# Side-chain swaps in a nanobody against a Lactococcus MmcQ/YjbR protein

The target is a Lactococcus protein of the MmcQ/YjbR DNA-binding family, or possibly one domain of it. The site spans two helical stretches, E72 to N80 and S108 to Q115, plus loop residues F81 and D103 to E105. It mixes acidic side chains with the nonpolar L73, L77, F81 and L112.

Target sequence: MEKQELIDFCLSLGPTYVDYPFKKNDGSTDTTVVRHLKNKKIFALISERPKDKKDPLKEEVDLIIALKQKPELSEELRENFKAIEPAWHVNKTHWNDVYINSDMEDESIQKLISQSYELIRPKK

Starting nanobody: QVQLVESGGGLVQAGGSLRLSCGASGTGLILLGPGWYRQASGKQRELVASIFLMGLTKYADSVKGRFTISRDNAKNTVYLQMNSLKPEDTAVYYCKARVLRGSSKEDYWGQGTQVTVSS

A model of the two together, with the target as the first chain:
């Protein structure tokens, strides 16, 4: 699954929009966030992470989406999938970094995106 | 006492199908990450399939497209539908689950059920 396909899936879930809140000094951005339209809260952060942090001259990257999950699912996923790590840059309980094109099927990743969307949606 | 009990093993010809079941005894339990493992004679035990919350699944590459794991939470039962069986699928099949009961969280294995696929 490619980056644009991830973004398109996130936007298909309902009234949502894309934002780029983390710009670098040169005006470029490494992170795409997807927000609920009504409450403006982030339910997905899409970024690229270097495969080898020790060798910055290598341009190979991993595509990653940070998502919120229910606690019991988060625990299962971290224990059973290489693709799942505790989210590094989100200071909130039960957010995971999900590595795209690792050991988790695209359909399963789409289910995780949907749970993050639902957990964060506006309440009536 | 919690017990996992497998059933549905047996002898089948290549190309055939079997359905394995794993039932958990007891009340007030929740199965976390239940799955099937297999061990052929002289080999290490390997994961075949696991099923997680929200119906997320994980399969060994050797069984993808042929085997399907499912669960019935009302019966605390996990199933493995095995289609297009090959002689290399011959093994003892074990059910494994982490069982949550009250504040207790422990891993359990079944006794195993033999699957033999003849050519």
């Amino acid at each position: 699954m490619e980056k644009q396909e991830l973004i398109d899936f996130c936007l298909s879930l309902g009234p949502t929009y894309v934002d780029y809140p983390f710009k670098k000094n040169d005006g470029s951005t490494d992170t795409t966030v997807v927000r609920h339209l009504k409450n403006k809260k982030i339910f997905a952060l899409i970024s690229e992470r270097p495969k080898d942090k020790k060798d910055p001259l290598k341009e190979e990257v991993d595509l990653i989406i940070a998502l919120k999950q229910k606690p019991e699912l988060s625990e299962e996923l971290r224990e059973n999938f290489k693709a799942i790590e505790p989210a590094w840059h989100v200071n909130k309980t039960h957010w995971n970094d999900v590595y795209i094109n690792s050991d988790m099927e695209d359909e399963s990743i789409q289910k995780l995106i949907s749970q993050s969307y639902e957990l964060i949606r506006p309440k009536k | 006492q919690v017990q996992l009990v497998e059933s549905g093993g047996g002898l089948v010809q290549a190309g055939g199908s079997l359905r394995l079941s794993c039932g958990a005894s007891g009340t007030g339990l929740i199965l976390l990450g239940p799955g099937w493992y297999r061990q052929a004679s002289g080999k290490q035990r390997e994961l075949v399939a696991s099923i997680f919350l929200m119906g997320l699944t994980k399969y060994a590459d050797s069984v993808k497209g042929r085997f399907t794991i499912s669960r019935d939470n009302a019966k605390n039962t996990v199933y493995l539908q095995m289609n297009s069986l090959k002689p290399e699928d011959t093994a003892v099949y074990y059910c494994k689950a982490r069982v949550l009961r009250g504040s207790s969280k422990e891993d359990y294995w079944g006794q195993g059920t033999q699957v033999t696929v003849s050519s």

Numbering is sequential along each chain and follows no antibody scheme. Structures are computed, and every outcome is a prediction from a modeled interface, not a measurement. Each step modifies the running best and is compared with it.

## Step 1: K105N

Binder K105, in CDR3, forms a salt bridge with target E75. The swap brings a predicted loss, so the starting design stays. The variant cannot be placed reliably, perhaps because the shorter, neutral asparagine gives up the charge pair.

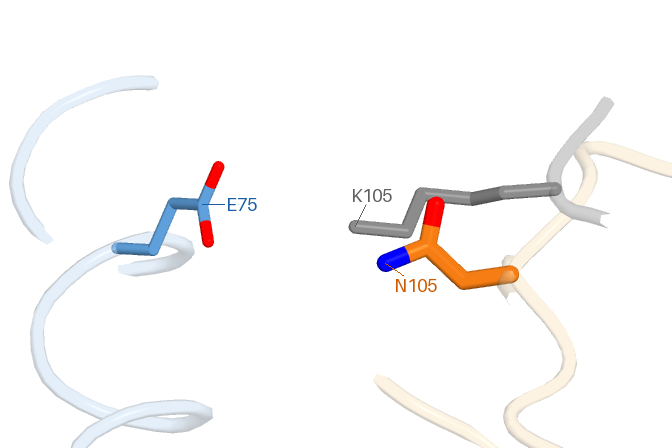
K105N beside target E75, with the old side chain gray, the new one orange and target residues blue. Each close-up shows one of several predicted models, with close polar atoms joined by dashes; the discussion ignores those that don't recur across predictions.

## Step 2: I30R/M54L

Binder I30, in CDR1, has no consistent target contact, while M54, in CDR2, rests against target L73, K111 and Q115. The predicted effect is positive, and the pair enters the running best.

R30 grazes target E72, L54 keeps methionine's partners, and binder L32 now meets target E76. Added positive charge near the glutamates may help, as may a less flexible hydrophobe at 54, but their contributions cannot be separated.

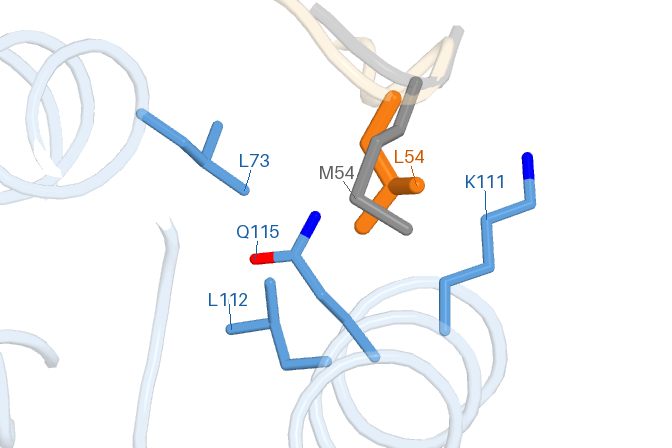
M54L with target L73, K111, L112 and Q115.

## Step 3: F52V

Binder F52, in CDR2, lies against target E76, N80 and F81. Valine gives a large predicted loss and is dropped. No dependable binding geometry emerges; valine is probably too small to cover the surface that the ring spans.

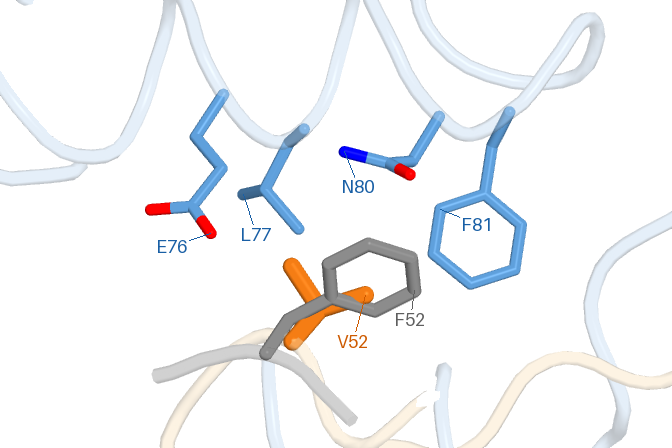
F52V with target E76, L77, N80 and F81.

## Step 4: K58N

Binder K58, in CDR2, hydrogen-bonds to the target's N80 backbone, leans on F81 and forms a salt bridge with D103. The predicted effect is strongly negative, and lysine stays. The modeled complex becomes uncertain. Asparagine can hydrogen-bond, but likely lacks the reach and charge to do lysine's combined job.

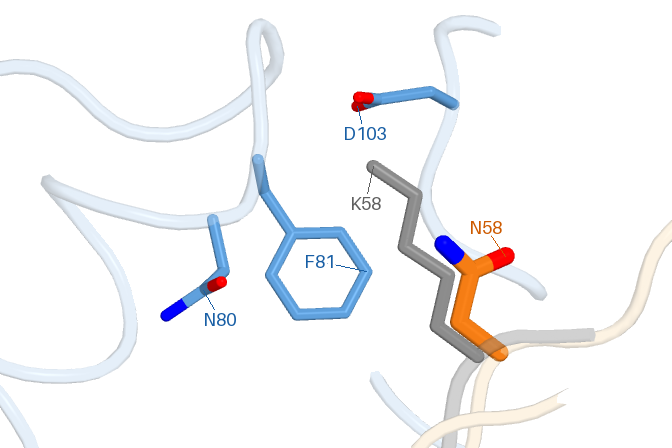
K58N with target N80, F81 and D103.

## Step 5: F52K/T57V

Binder F52 covers target E76, N80 and F81, and CDR2 neighbor T57 only brushes target F81 and S108. A large predicted loss rules the pair out, with no trustworthy placement to inspect. Removing the ring is a plausible cause, as in step 3, though T57V may contribute.

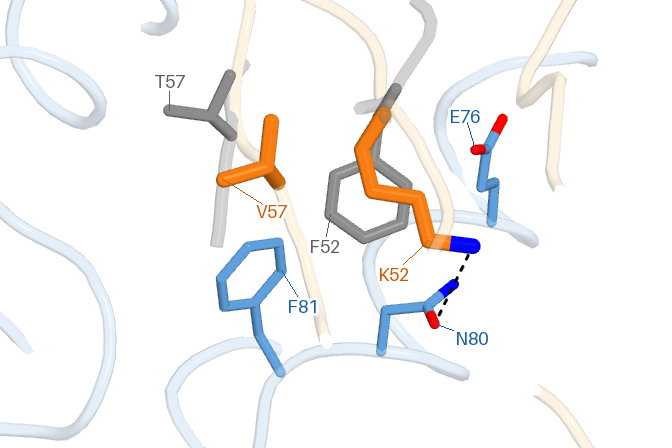
F52K/T57V with target E76, N80 and F81.

## Step 6: L54D

Binder L54 sits against target L73, K111 and Q115. Aspartate produces a steep predicted loss and is discarded. Its position on the target is unresolved. Although K111 offers an opposite charge, putting a carboxylate against L73 probably sacrifices nonpolar contact and costs favorable hydration.

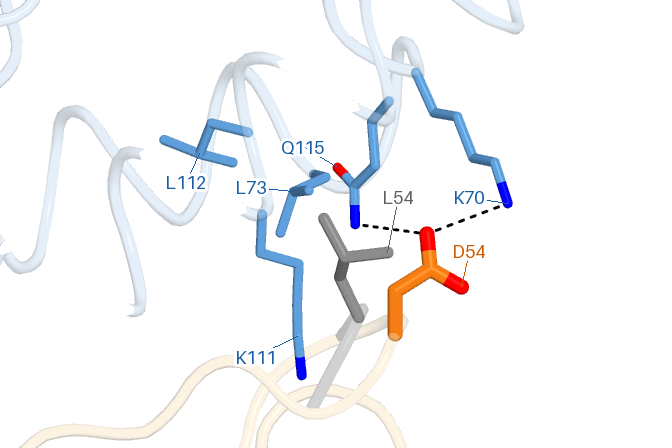
L54D with target K70, L73, K111, L112 and Q115.

## Step 7: L54N/L56R

Binder L54 contacts target L73, K111 and Q115, while L56, also in CDR2, contacts target S108, K111 and L112. The predicted effect is sharply negative, so both leucines remain. No reliable complex results. Both swaps bring polar groups to a leucine-lined surface, and arginine may also repel K111, so either could be responsible.

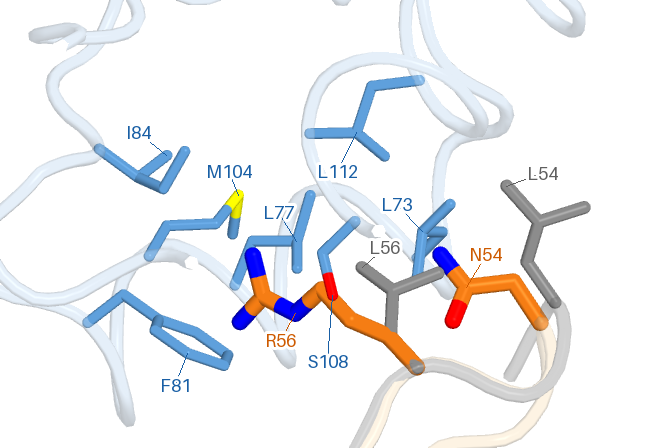
L54N/L56R laid onto the earlier design's pose, with target L73, L77, F81, I84, M104, S108 and L112.

## Step 8: L32K/K58F

Binder L32, in CDR1, touches target E76, and K58 engages target N80, F81 and D103. Together the swaps give a large predicted loss and are set aside. The binding mode is uncertain. Phenylalanine cannot supply lysine's hydrogen bond or salt bridge, which may be explanation enough; the effect of L32K alone is unknown.

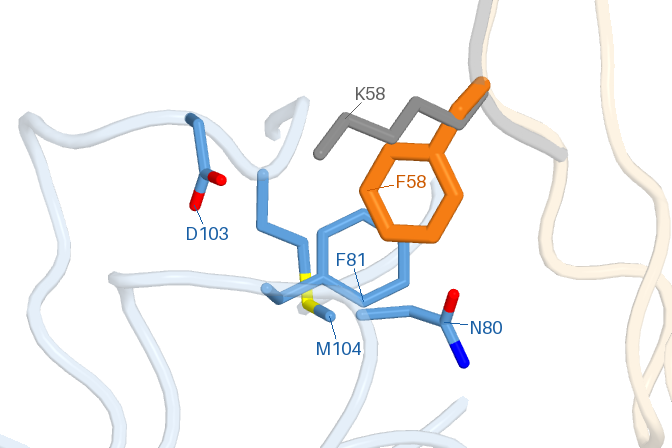
K58F laid onto the earlier design's pose, with target N80, F81, D103 and M104.

## Step 9: L53I/K58S

Binder L53, in CDR2, nestles against target E72, L73 and E76, and its backbone hydrogen-bonds to E76. Binder K58 links target N80, F81 and D103. The predicted loss is large, and neither swap is kept. The variant finds no well-defined placement. Serine is short and neutral, echoing step 4, so L53I cannot be judged separately.

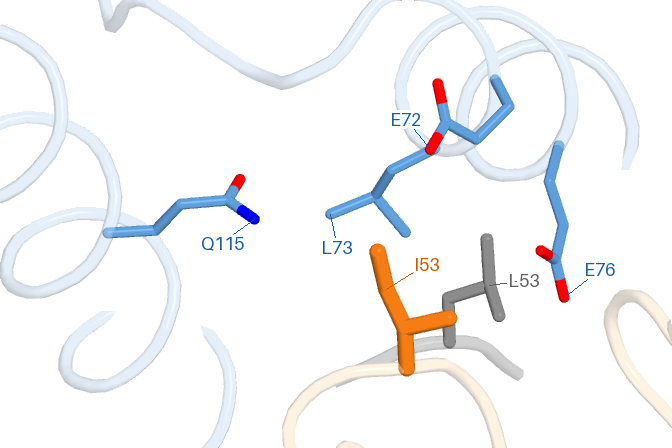
L53I with target E72, L73, E76 and Q115.

## Step 10: L56I

Binder L56 lies against target S108, K111 and L112. Isoleucine yields a predicted gain and joins the running best.

I56 keeps S108 and L112 and trades K111 for L77 and F81, while the backbone of binder L54 gains a hydrogen bond to target K111. The side chain is the same size but branches closer to the backbone, which seems to fit the nonpolar patch between the helices better.

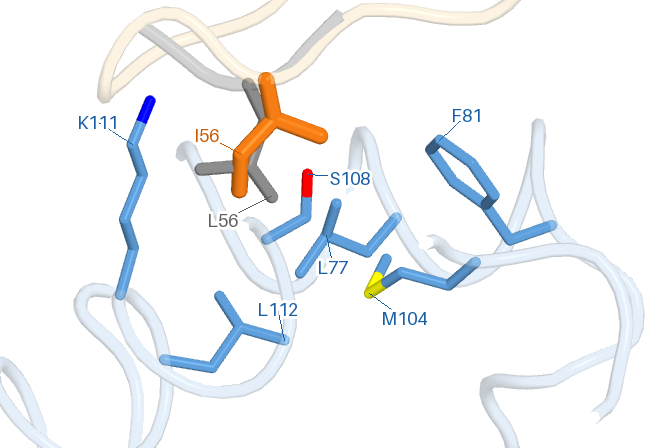
L56I with target L77, F81, M104, S108, K111 and L112.

## Step 11: K58Y

Binder K58 still meets the target's N80 backbone, F81 and D103. With tyrosine the predicted effect is heavily negative, and the running best holds. The complex is poorly defined. A ring and a hydroxyl apparently cannot replace a flexible chain with a positive tip, consistent with the other swaps here.

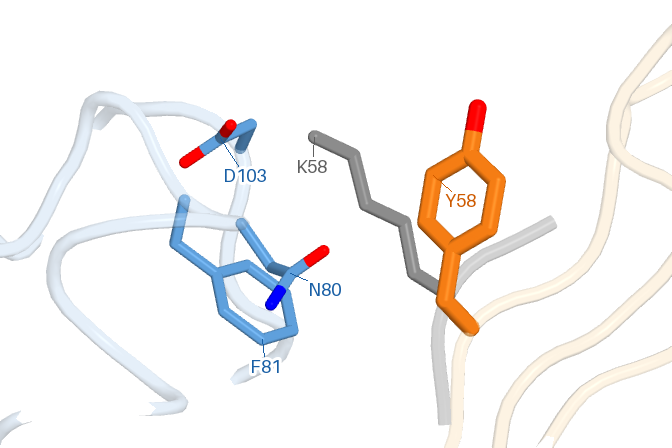
K58Y with target N80, F81 and D103.

## Step 12: G33R/F52H

Binder G33, in CDR1, hydrogen-bonds through its backbone to target E76, which F52 also touches along with N80 and F81. The pair is dropped after a large predicted loss. No credible arrangement remains to examine. Arginine may crowd the space beside glycine, or histidine may be too small and polar for position 52.

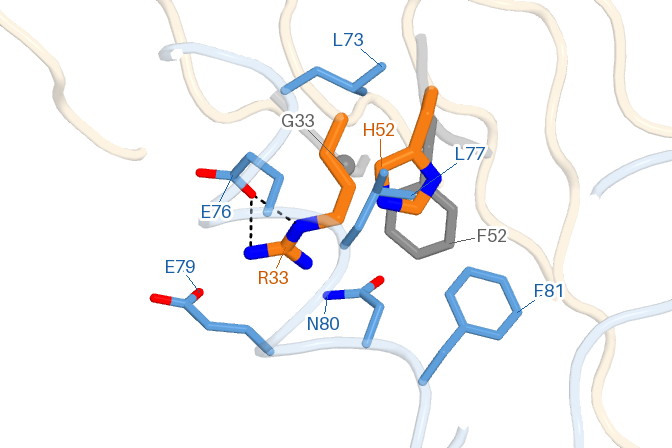
G33R/F52H with target L73, E76, L77, E79, N80 and F81.

## Step 13: G33S/F52Y

Binder G33 offers its backbone hydrogen bond to target E76, and F52 rests on target E76, N80 and F81. The result is a predicted gain, and both swaps carry forward.

S33 retains the backbone bond and adds hydrogen bonds to E76 and N80, while Y52 keeps phenylalanine's partners. A small hydroxyl side chain plausibly adds polar contact without crowding while the ring preserves the fit, but neither swap is tested alone.

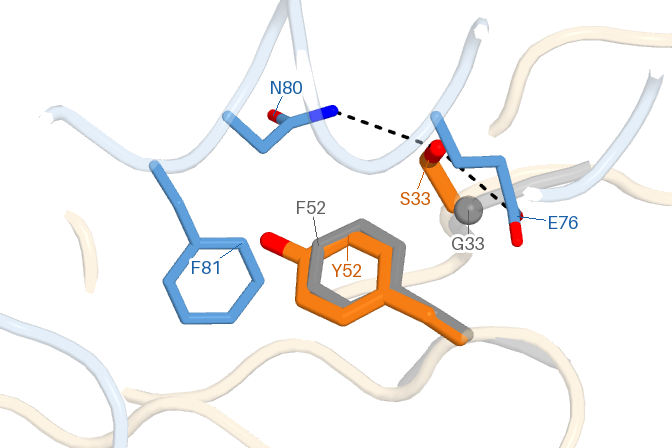
G33S/F52Y with target E76, N80 and F81.

## Step 14: L53F/L54N

Binder L53 contacts target E72, L73 and E76, and L54 contacts target L73, K111 and Q115. Their backbones hydrogen-bond to E76 and K111, respectively. The predicted effect is strongly negative, leaving the running best unchanged. The variant's placement is unreliable. Phenylalanine may be too bulky, and asparagine again removes nonpolar cover from L73.

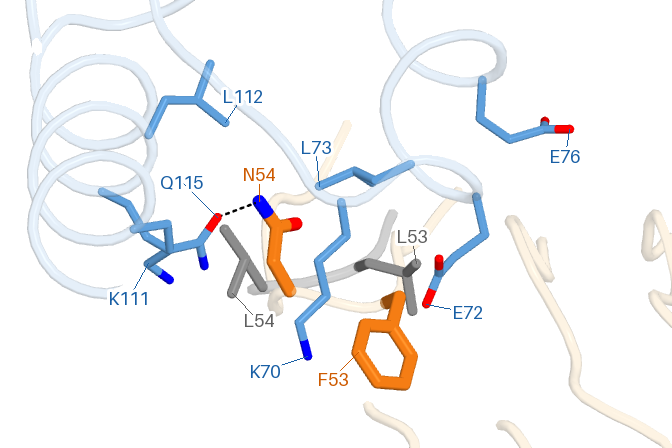
L53F/L54N with target K70, E72, L73, E76, K111, L112 and Q115.

## Step 15: R30Y/L54Y

Binder R30 by now forms a salt bridge with target E72. Binder L54 touches target L73, K111 and Q115, with its backbone bonded to K111. A large predicted loss follows, and the pair is not retained.

Y30 makes no lasting contact. Y54 hydrogen-bonds to target K70 and lies against K70, L73 and Q115, but leaves K111. Binder I56 picks up K111, and binder R98, in CDR3, gains a salt bridge to target E76. However, binder S33 and L53 lose their backbone bonds to E76, and L53 no longer rests against it. The larger ring may shift the loops, and the new contacts seem not to offset those lost, including the E72 bridge.

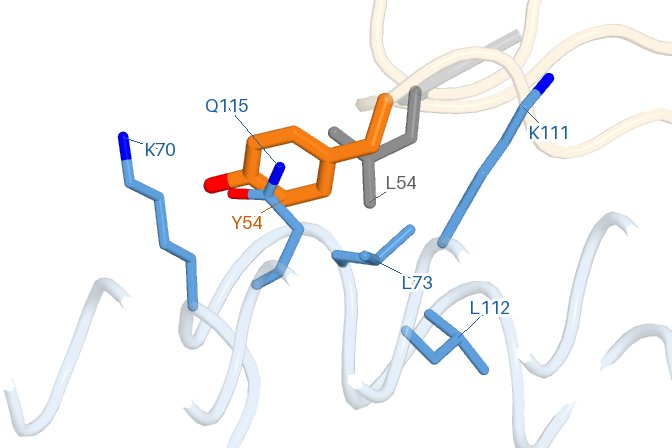
L54Y with target K70, L73, K111, L112 and Q115.

## Step 16: L53I/I56G

Binder L53 meets target E72, L73 and E76, including its backbone bond to E76, while I56 contacts target L77, F81, S108 and L112. The predicted loss is large, so both residues stay. The modeled orientation is uncertain. Glycine likely leaves the nonpolar patch unfilled and loosens CDR2, though L53I may share responsibility.

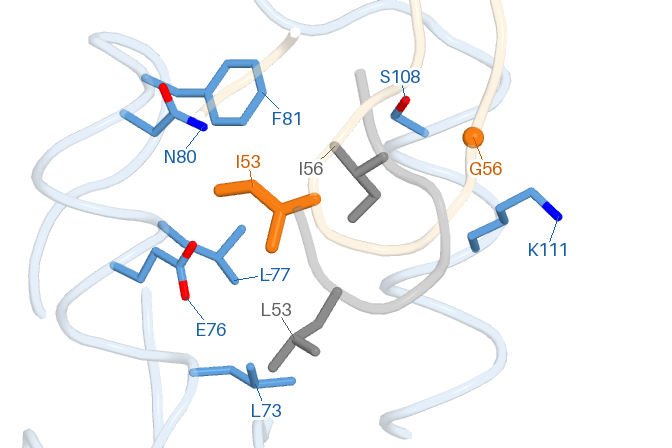
L53I/I56G with target L73, E76, L77, N80, F81, S108 and K111.

## Final design

The overall best comes from step 13 and carries I30R/G33S/F52Y/M54L/L56I. It shows a large predicted gain over the start, with a confidently modeled interface.

Final nanobody: QVQLVESGGGLVQAGGSLRLSCGASGTGLRLLSPGWYRQASGKQRELVASIYLLGITKYADSVKGRFTISRDNAKNTVYLQMNSLKPEDTAVYYCKARVLRGSSKEDYWGQGTQVTVSS

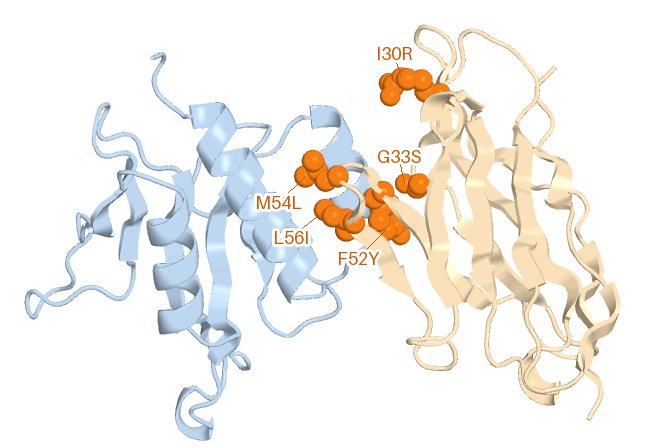
The final complex, with the target pale blue, the binder pale orange and side chains that differ from the start as orange spheres.

## What this target wants

The predictions favor a close-fitting CDR2 at the center of the interface. Binder position 52 suits phenylalanine or tyrosine against target E76, N80 and F81. Leucines at 53 and 54 cover target L73, and isoleucine at 56 reaches target L77, F81 and L112. Binder K58 supplies length and positive charge toward target N80 and D103.

Around that center, the favored design holds target E76 with the backbones of binder S33 and L53, and target K111 with those of L54 and G55. Small, polar S33 also bonds to target N80. Binder R30, framework K64, R98 and K105 pair with target E72, E105, E79 and E75, respectively, though only K105 among them is swapped alone.

The predictions argue against neutralizing binder K58 or K105, shrinking the ring at 52, or putting aspartate at 54. With less certainty, because they come from paired swaps, they also disfavor arginine at 33, lysine or histidine at 52, replacements for L53, asparagine or tyrosine at 54, and arginine or glycine at 56.